# An antibody Fv against ribonuclease VapC

Our starting design is an antibody Fv whose heavy and light chains sit together on a largely helical face of ribonuclease VapC from Candidatus Amesbacteria.

The target: MIILDTSAVVDLAGNKPWAIKAVANQSFFVSVVTLAEVHIGTKLSKNKTEKVALLLEKLFENKLAEVLNIDAKIAYRFATLQSELLNKGLPLAPLDGFIAATALEYKAALVTSDSDFKRVKQLKLITP

The starting Fv: VH: EVQLVQSGAEVKKPGASVKVSCKASGYSIELYGLYWVRQAPGQGLEWIGEIQLIFDYINFNEKFKSRATLTVDTSTSTAYLELSSLRSEDTAVYYCARTGPQFYWGQGTLVTVSS VL: DIQMTQSPSSLSASVGDRVTITCKASQNIYELLAWFQQKPGKAPKGLIRSASVLLSGVPSRFSGSGSGTDFTLTISSLQPEDFATYYCQQHAGEEYTFGQGTKVEIK

Folding the sequences together gives this model.
């Protein structure tokens, strides 16, 4: 099971080979956080995010991608994760923390180009 | 129901070209990646390359890059592998396969290269 | 480029046996690995994607595990229809290389 964060979905929509390879032979998931971030960009009329939103819509319609919601289990996991990172002075941005917590809860690999996720040692990562 | 139906067996001389077709039905050929794989007699599987129209992406095994061409005719939902400058070691069964959350394979096309 | 080494290259087993096939990558491929089964004269069939995700219609006696460089396909109790050749394939590198195959034969 793989989850693409916002950076990976942006690179996929930009036809970056590393992201294409990560989704080859499979479908993928995105958190509702990534969905929100993409649509914030479209509301602000950013051309890059319009392309991403159109790609995701097409993939959702064809069951090649699916959205994962945040529930109480993910909220508790985020609280544990982020409190540990805060004690080390290395917190994730809160939205990234929810993406990481989602990946941990589903025992999924996180596909990302953001090196900040390396702070989460239990998290399986797929990077460029 | 997803189906991949390949063209029939071919016999070629060294130095010729072959064009193997793979007709897709039951899905949109634009949305899924398509692999080409071959298997020489008594040998393992060898990945030739892939085409993914949705990402404008074509990727090759370096061994074949100078001799292989992958195309898709979306109007007929048919993918093609063209392999040029054939040699006797190109004798193999050639398969197309759709990738994604499930794999679907064509029945294979035997290409025999002999003098 | 990424080399995939399967072990063993062949094995003999009886119906009901537990069979383990391994695949080792020359570098990190994350979970970007699939397993295929092929019977003589037939096209390959997908078994597992993403190292451990069982494909639709594949019996639950098949399982996959691993990440990084070391991967395992397990058949918990061999059935007569499981005597075949098994291949791993990675899709992390520039080329999507197969392992050399593991032939599972009747003992």
């Amino acid at each position: 099971m793989i989850i693409l964060d916002t950076s990976a979905v942006v690179d996929l929509a930009g036809n970056k080979p590393w992201a294409i390879k990560a989704v080859a032979n499979q479908s993928f998931f995105v958190s509702v956080v990534t969905l929100a971030e993409v649509h914030i960009g479209t509301k602000l009329s950013k051309n890059k995010t319009e392309k991403v939103a159109l790609l995701l819509e097409k993939l959702f319609e064809n069951k090649l991608a699916e959205v994962l919601n945040i529930d109480a289990k993910i909220a508790y996991r985020f609280a544990t994760l982020q409190s540990e990172l805060l004690n080390k002075g290395l917190p994730l941005a809160p939205l990234d923390g929810f993406i990481a917590a989602t990946a941990l809860e589903y025992k999924a690999a996180l596909v990302t180009s953001d090196s900040d996720f390396k702070r989460v040692k239990q998290l399986k990562l797929i990077t460029p | 129901e997803v189906q991949l139906v390949q063209s029939g067996a071919e016999v070629k001389k060294p130095g010729a070209s072959v064009k193997v077709s793979c007709k897709a039905s039951g899905y949109s050929i634009e949305l899924y990646g398509l692999y080409w794989v071959r298997q020489a007699p008594g040998q393992g599987l060898e990945w030739i390359g892939e085409i993914q129209l949705i990402f404008d992406y074509i990727n090759f095994n370096e061994k074949f890059k100078s001799r292989a061409t992958l195309t898709v005719d979306t109007s007929t939902s048919t993918a093609y592998l063209e392999l040029s400058s054939l040699r006797s070691e190109d004798t193999a069964v050639y398969y197309c396969a759709r990738t994604g959350p499930q794999f679907y394979w064509g029945q294979g096309t035997l290409v025999t290269v002999s003098s | 480029d990424i080399q995939m080494t399967q072990s063993p290259s062949s094995l003999s087993a009886s119906v009901g046996d537990r069979v383990t096939i391994t695949c080792k990558a020359s570098q990190n491929i994350y979970e970007l690995l699939a397993w295929f089964q092929q019977k003589p004269g037939k096209a390959p069939k997908g078994l597992i994607r993403s190292a451990s995700v069982l494909l639709s219609g594949v019996p639950s006696r098949f399982s996959g595990s691993g990440s990084g460089t070391d991967f395992t396909l397990t058949i918990s109790s061999l059935q007569p229809e499981d005597f075949a050749t098994y291949y791993c394939q990675q899709h992390a590198g520039e080329e999507y290389t197969f392992g050399q195959g593991t032939k599972v034969e009747i003992k």

I mark antibody residues H: or L: and number each chain sequentially; residues without a prefix are the target's. CDR-H2 covers Leu12, Ile20 and Leu55, CDR-H3 lies along Asn25 to Ser27, CDR-L3 meets Lys21, and CDR-L1 reaches Leu125 to Thr127.

Every structure and binding effect here is computed, with nothing measured at the bench. We compare each candidate with the template, the best design so far.

## L:H91N

This CDR-L3 replacement leaves the calculation indifferent. Asparagine keeps histidine's hydrogen bond to the Lys21 backbone and trades contact with Ala24 and Asn25 for a hydrogen bond to Asn25. H:Gly100 loses its backbone bond to Gln26, so gains and losses may cancel. We keep histidine.

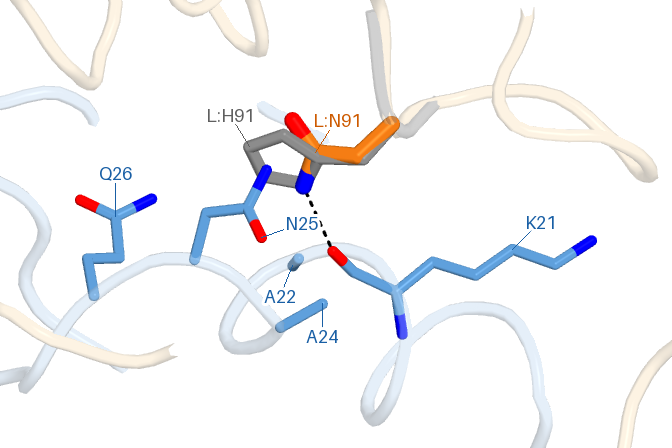
L:H91N near target Lys21, Ala24 and Asn25, with the old side chain gray, the new one orange and target residues blue. Each close-up shows one of several predicted models, with close polar atoms joined by dashes; the text goes by what most predictions agree on, which may be fewer bonds.

## H:G100D/L:R49K

The calculation strongly disfavors this pair. H:Gly100 in CDR-H3 bonds backbone to backbone with Gln26, which the framework's L:Arg49 also touches. After the change, the complex cannot be placed reliably. Aspartate may crowd a close backbone approach, but we cannot separate the two replacements.

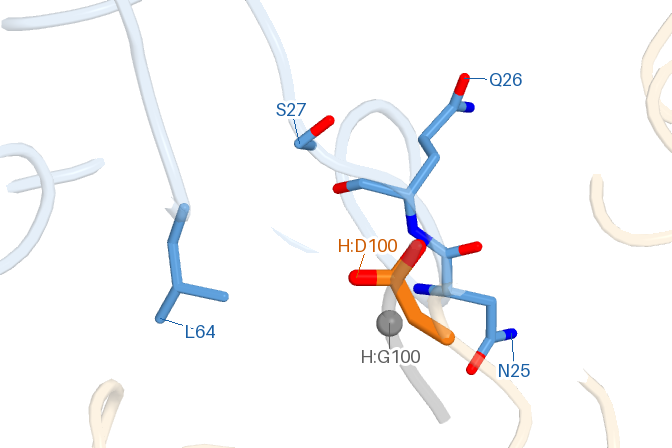
H:G100D beside target Asn25, Gln26, Ser27 and Leu64.

## L:L32E

Glutamate at this CDR-L1 position is heavily disfavored. The leucine rests against Ala22 and Ile126, and without it no dependable binding arrangement emerges. Burying a charge against those nonpolar side chains is probably costly.

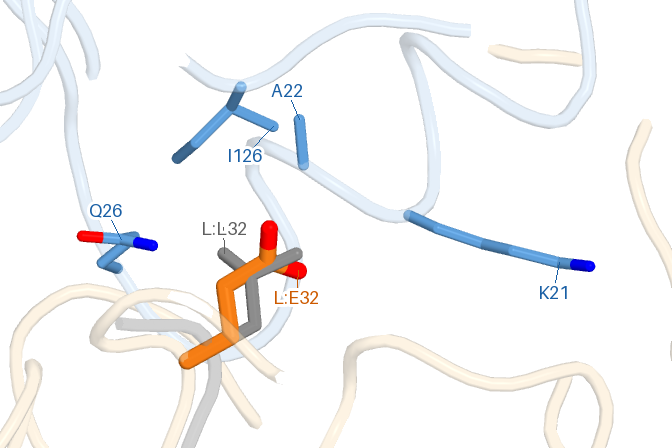
L:L32E near target Ala22 and Ile126.

## H:G100L

This candidate is also sharply disfavored. Glycine's backbone bond to Gln26 gives way to an uncertain placement of the whole Fv. With both aspartate and leucine faring badly, I infer that the loop needs glycine's small size or backbone freedom.

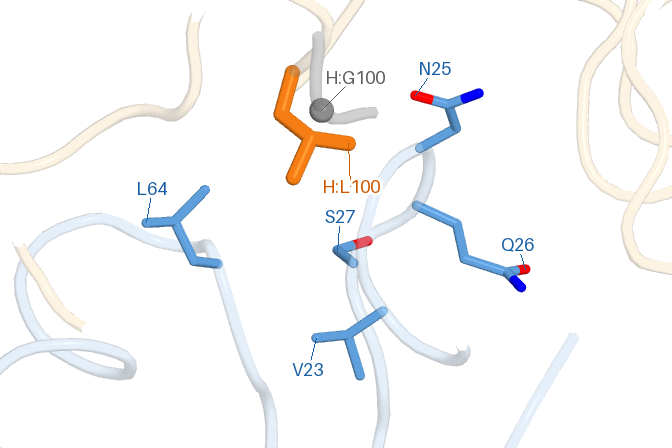
H:G100L beside target Asn25, Gln26 and Leu64.

## H:D56E

Lengthening this CDR-H2 acid is neither favored nor disfavored. Either side chain only grazes Asn15, so the extra carbon presumably has little to do. CDR-H3 loses contacts with Gln26 and Ser27 at no evident cost, and the template stands.

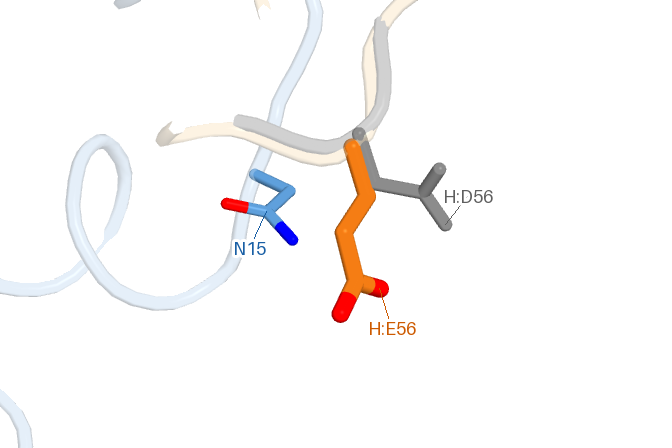
H:D56E next to target Asn15.

## L:R49F

Phenylalanine in the framework comes out about even. It leans on Gln26 as arginine does, suggesting that this contact needs no positive charge. The same CDR-H3 contacts slip again, and we keep arginine.

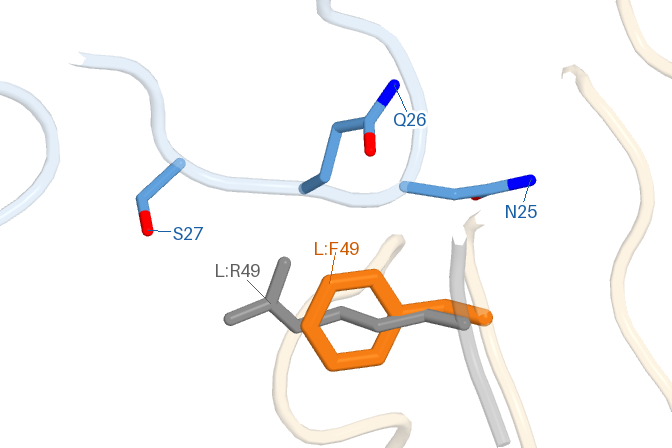
L:R49F near target Asn25, Gln26 and Ser27.

## H:Q52W

The calculation favors this CDR-H2 replacement, giving us a new template. Glutamine hardly reaches Ile20, whereas tryptophan lies against both Ile20 and Ala24. Its broad ring plausibly covers nonpolar helix surface that was underused.

The neighbors adjust too. H:Gly100 shifts its backbone bond from Gln26 to Asn25, L:His91 bonds to Asn25, and L:Glu94 gains a backbone hydrogen bond with Lys21, while contacts with Gln26 and Ser27 thin out.

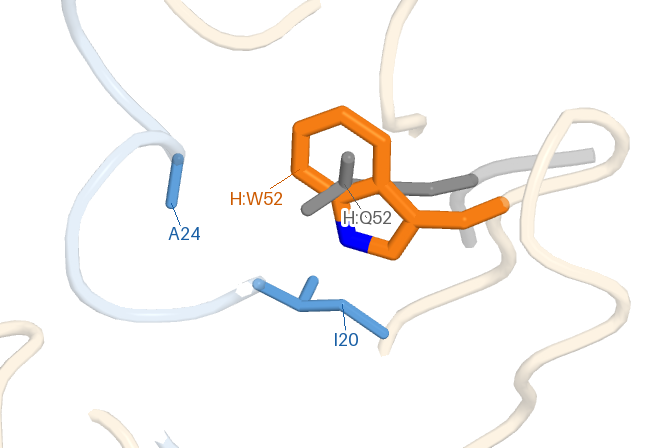
H:Q52W with target Ile20 and Ala24.

## H:F55L

Leucine here in CDR-H2 is disfavored. Like phenylalanine, it touches Leu12, Ile20 and Leu55 and bonds through its backbone to Asn15, so the local contacts don't explain the result. Perhaps a flat ring fits better. Farther away, H:Leu31 loses Lys58 and L:Gly93 loses its bond to Lys21.

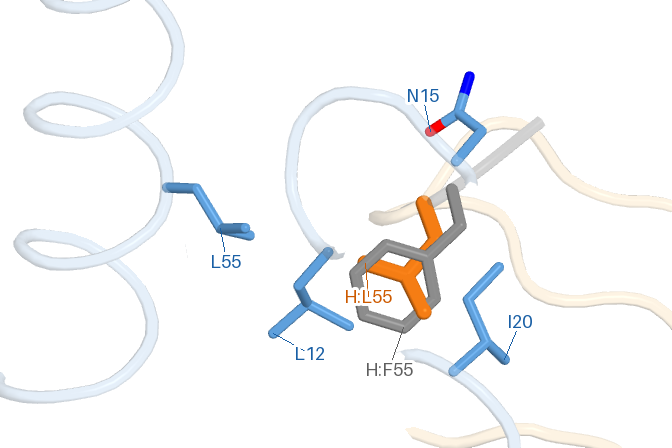
H:F55L among target Leu12, Asn15, Ile20 and Leu55.

## H:Y57P

This proline is strongly disfavored. The CDR-H2 tyrosine covers Pro17 and Ile20, while proline holds no lasting contact with the target. Losing that cover, and possibly distorting the backbone, seems to outweigh the contacts CDR-H3 recovers with Gln26 and Ser27.

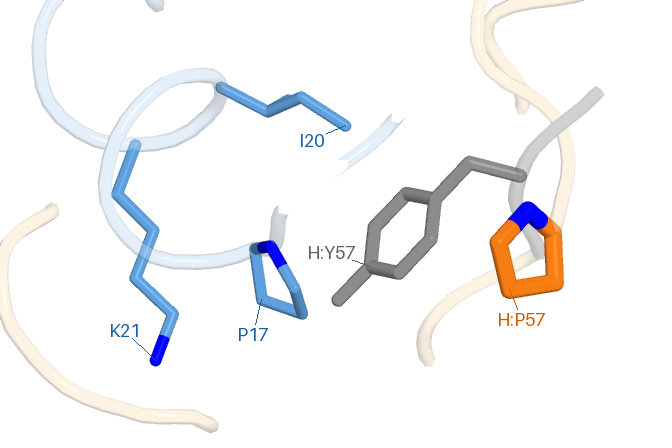
H:Y57P near target Pro17, Ile20 and Lys21.

## L:H91N/L:E94D

Together, these CDR-L3 replacements are favored, and both enter the template. The hydrogen bonds barely change: position 91 still engages the Lys21 backbone and Asn25, and the backbone at 94 still engages Lys21. Shorter side chains may hold that arrangement more comfortably, but the contacts don't show why. L:H91N alone was neutral on an earlier template, and L:E94D is untested alone, so the credit stays with the pair.

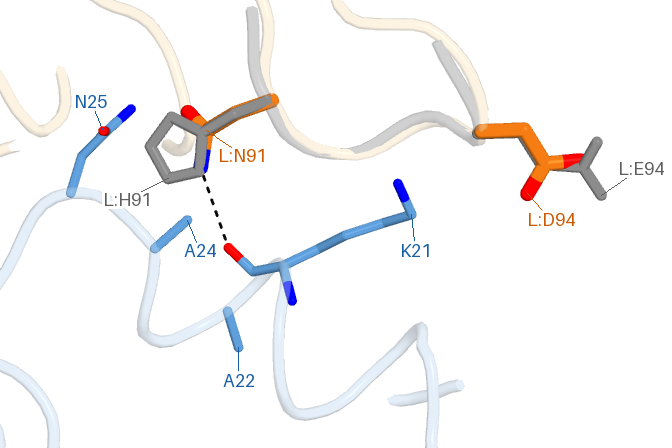
L:H91N/L:E94D around target Lys21, Ala24 and Asn25.

## H:W52Q/H:P101G

The calculation disfavors this combination by a wide margin. Glutamine only brushes Ile20 and Ala24, giving up tryptophan's packing, and CDR-L3 loses backbone bonds to Lys21. In CDR-H3, proline and glycine both skim Asn25 to Ser27, though glycine may loosen the loop. Removing tryptophan probably explains part of the loss, and new hydrogen bonds from H:Tyr32 and H:Tyr35 don't repay it.

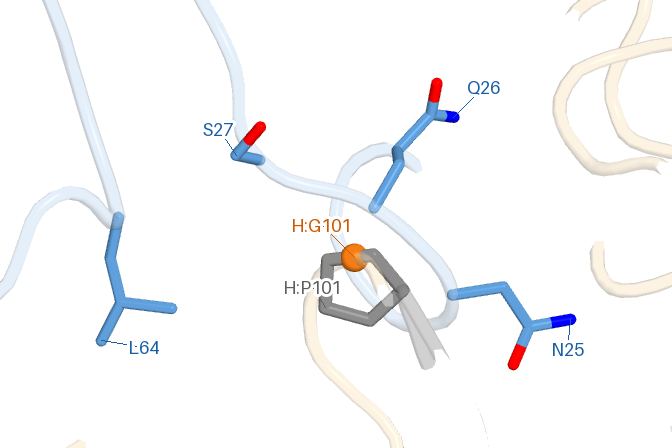
H:P101G beside target Asn25, Gln26, Ser27 and Leu64.

## H:Y32T/L:G93A

This pair is heavily disfavored as well. Threonine in CDR-H1 retains tyrosine's contact with Leu64, though it offers less surface. Alanine in CDR-L3 loses glycine's backbone bond to Lys21, perhaps because its methyl group alters the turn. Either could be responsible.

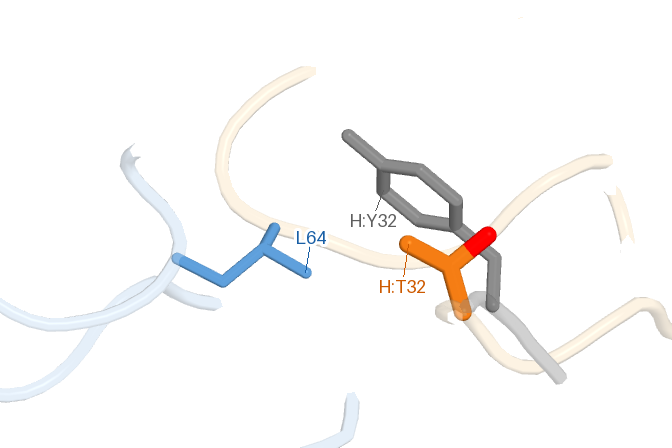
H:Y32T next to target Leu64.

## H:L31M/H:F55H

Here the calculation sees little difference, and the template stays. Methionine in CDR-H1 meets Lys58 and Asn62 just as leucine does. Histidine keeps Leu12, Ile20 and the backbone bond to Asn15, but no longer packs against Asn15 or Leu55. That fits a preference for a ring at H:55, although methionine could be masking a cost.

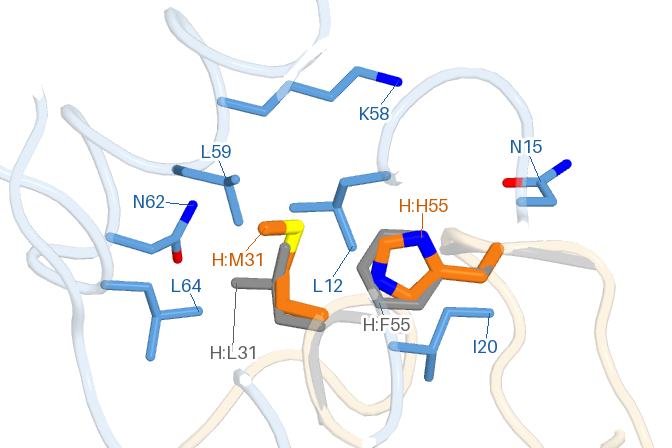
H:L31M/H:F55H near target Leu12, Asn15, Ile20, Lys58 and Asn62.

## H:T99Q

Glutamine in CDR-H3 is favored, and we carry it forward. Threonine hydrogen-bonds to the Ala24 backbone; glutamine instead lies against Ala24, while H:Gly100 moves its bond from Asn25 to that backbone. The longer side chain may let the loop settle more snugly against the helix end.

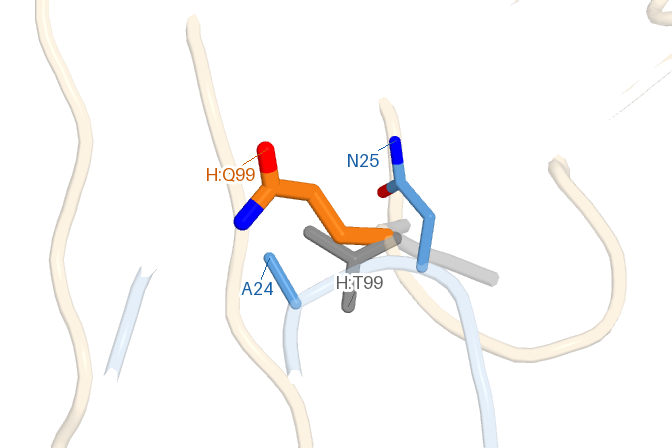
H:T99Q beside target Ala24 and Asn25.

## L:Y96F

Removing this CDR-L3 hydroxyl is disfavored. Phenylalanine keeps tyrosine's contact with Lys21 and even adds Ala24, so the contacts offer no explanation. The hydroxyl may suit the polar surroundings or support the antibody's own structure. Tyrosine stays.

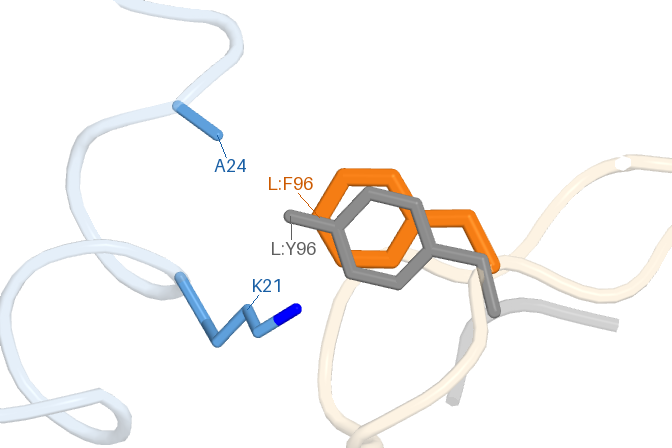
L:Y96F near target Lys21 and Ala24.

## What this target wants

The best design carries H:Q52W/H:T99Q/L:H91N/L:E94D. The calculation strongly favors it over the start and predicts its interface with confidence.

Its sequence: VH: EVQLVQSGAEVKKPGASVKVSCKASGYSIELYGLYWVRQAPGQGLEWIGEIWLIFDYINFNEKFKSRATLTVDTSTSTAYLELSSLRSEDTAVYYCARQGPQFYWGQGTLVTVSS VL: DIQMTQSPSSLSASVGDRVTITCKASQNIYELLAWFQQKPGKAPKGLIRSASVLLSGVPSRFSGSGSGTDFTLTISSLQPEDFATYYCQQNAGDEYTFGQGTKVEIK

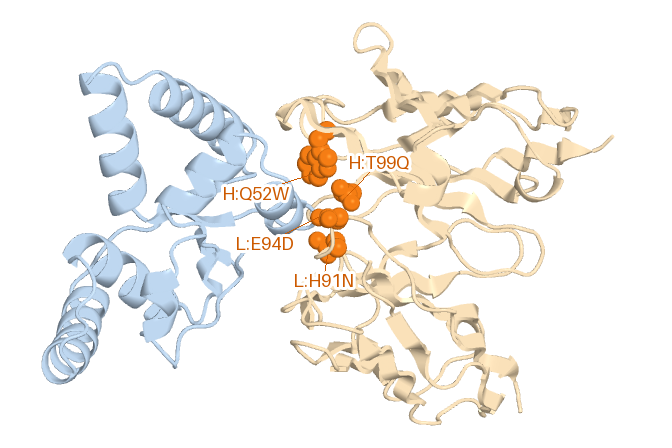
The final complex, with the target pale blue, the binder pale orange and side chains that differ from the start as orange spheres.

The predictions favor aromatic cover around Ile20: tryptophan at H:52, a ring such as phenylalanine at H:55, and tyrosine at H:57. They also favor nonpolar L:Leu32 against Ala22 and Ile126, beside L:Tyr30, which holds the target's tail.

Around Lys21, where H:Glu50 makes a salt bridge in the final model, they favor the short polar pair L:Asn91 and L:Asp94, along with L:Tyr96. At Ala24 they favor H:Gln99 followed by glycine at H:100. Positions H:56 and L:49 appear more forgiving.

The predictions argue against a bulky side chain at H:100, an acid at L:32, proline at H:57, leucine at H:55 and phenylalanine at L:96. H:Tyr32, H:Pro101 and L:Gly93 are prudent to keep, though the evidence for each comes only from paired replacements.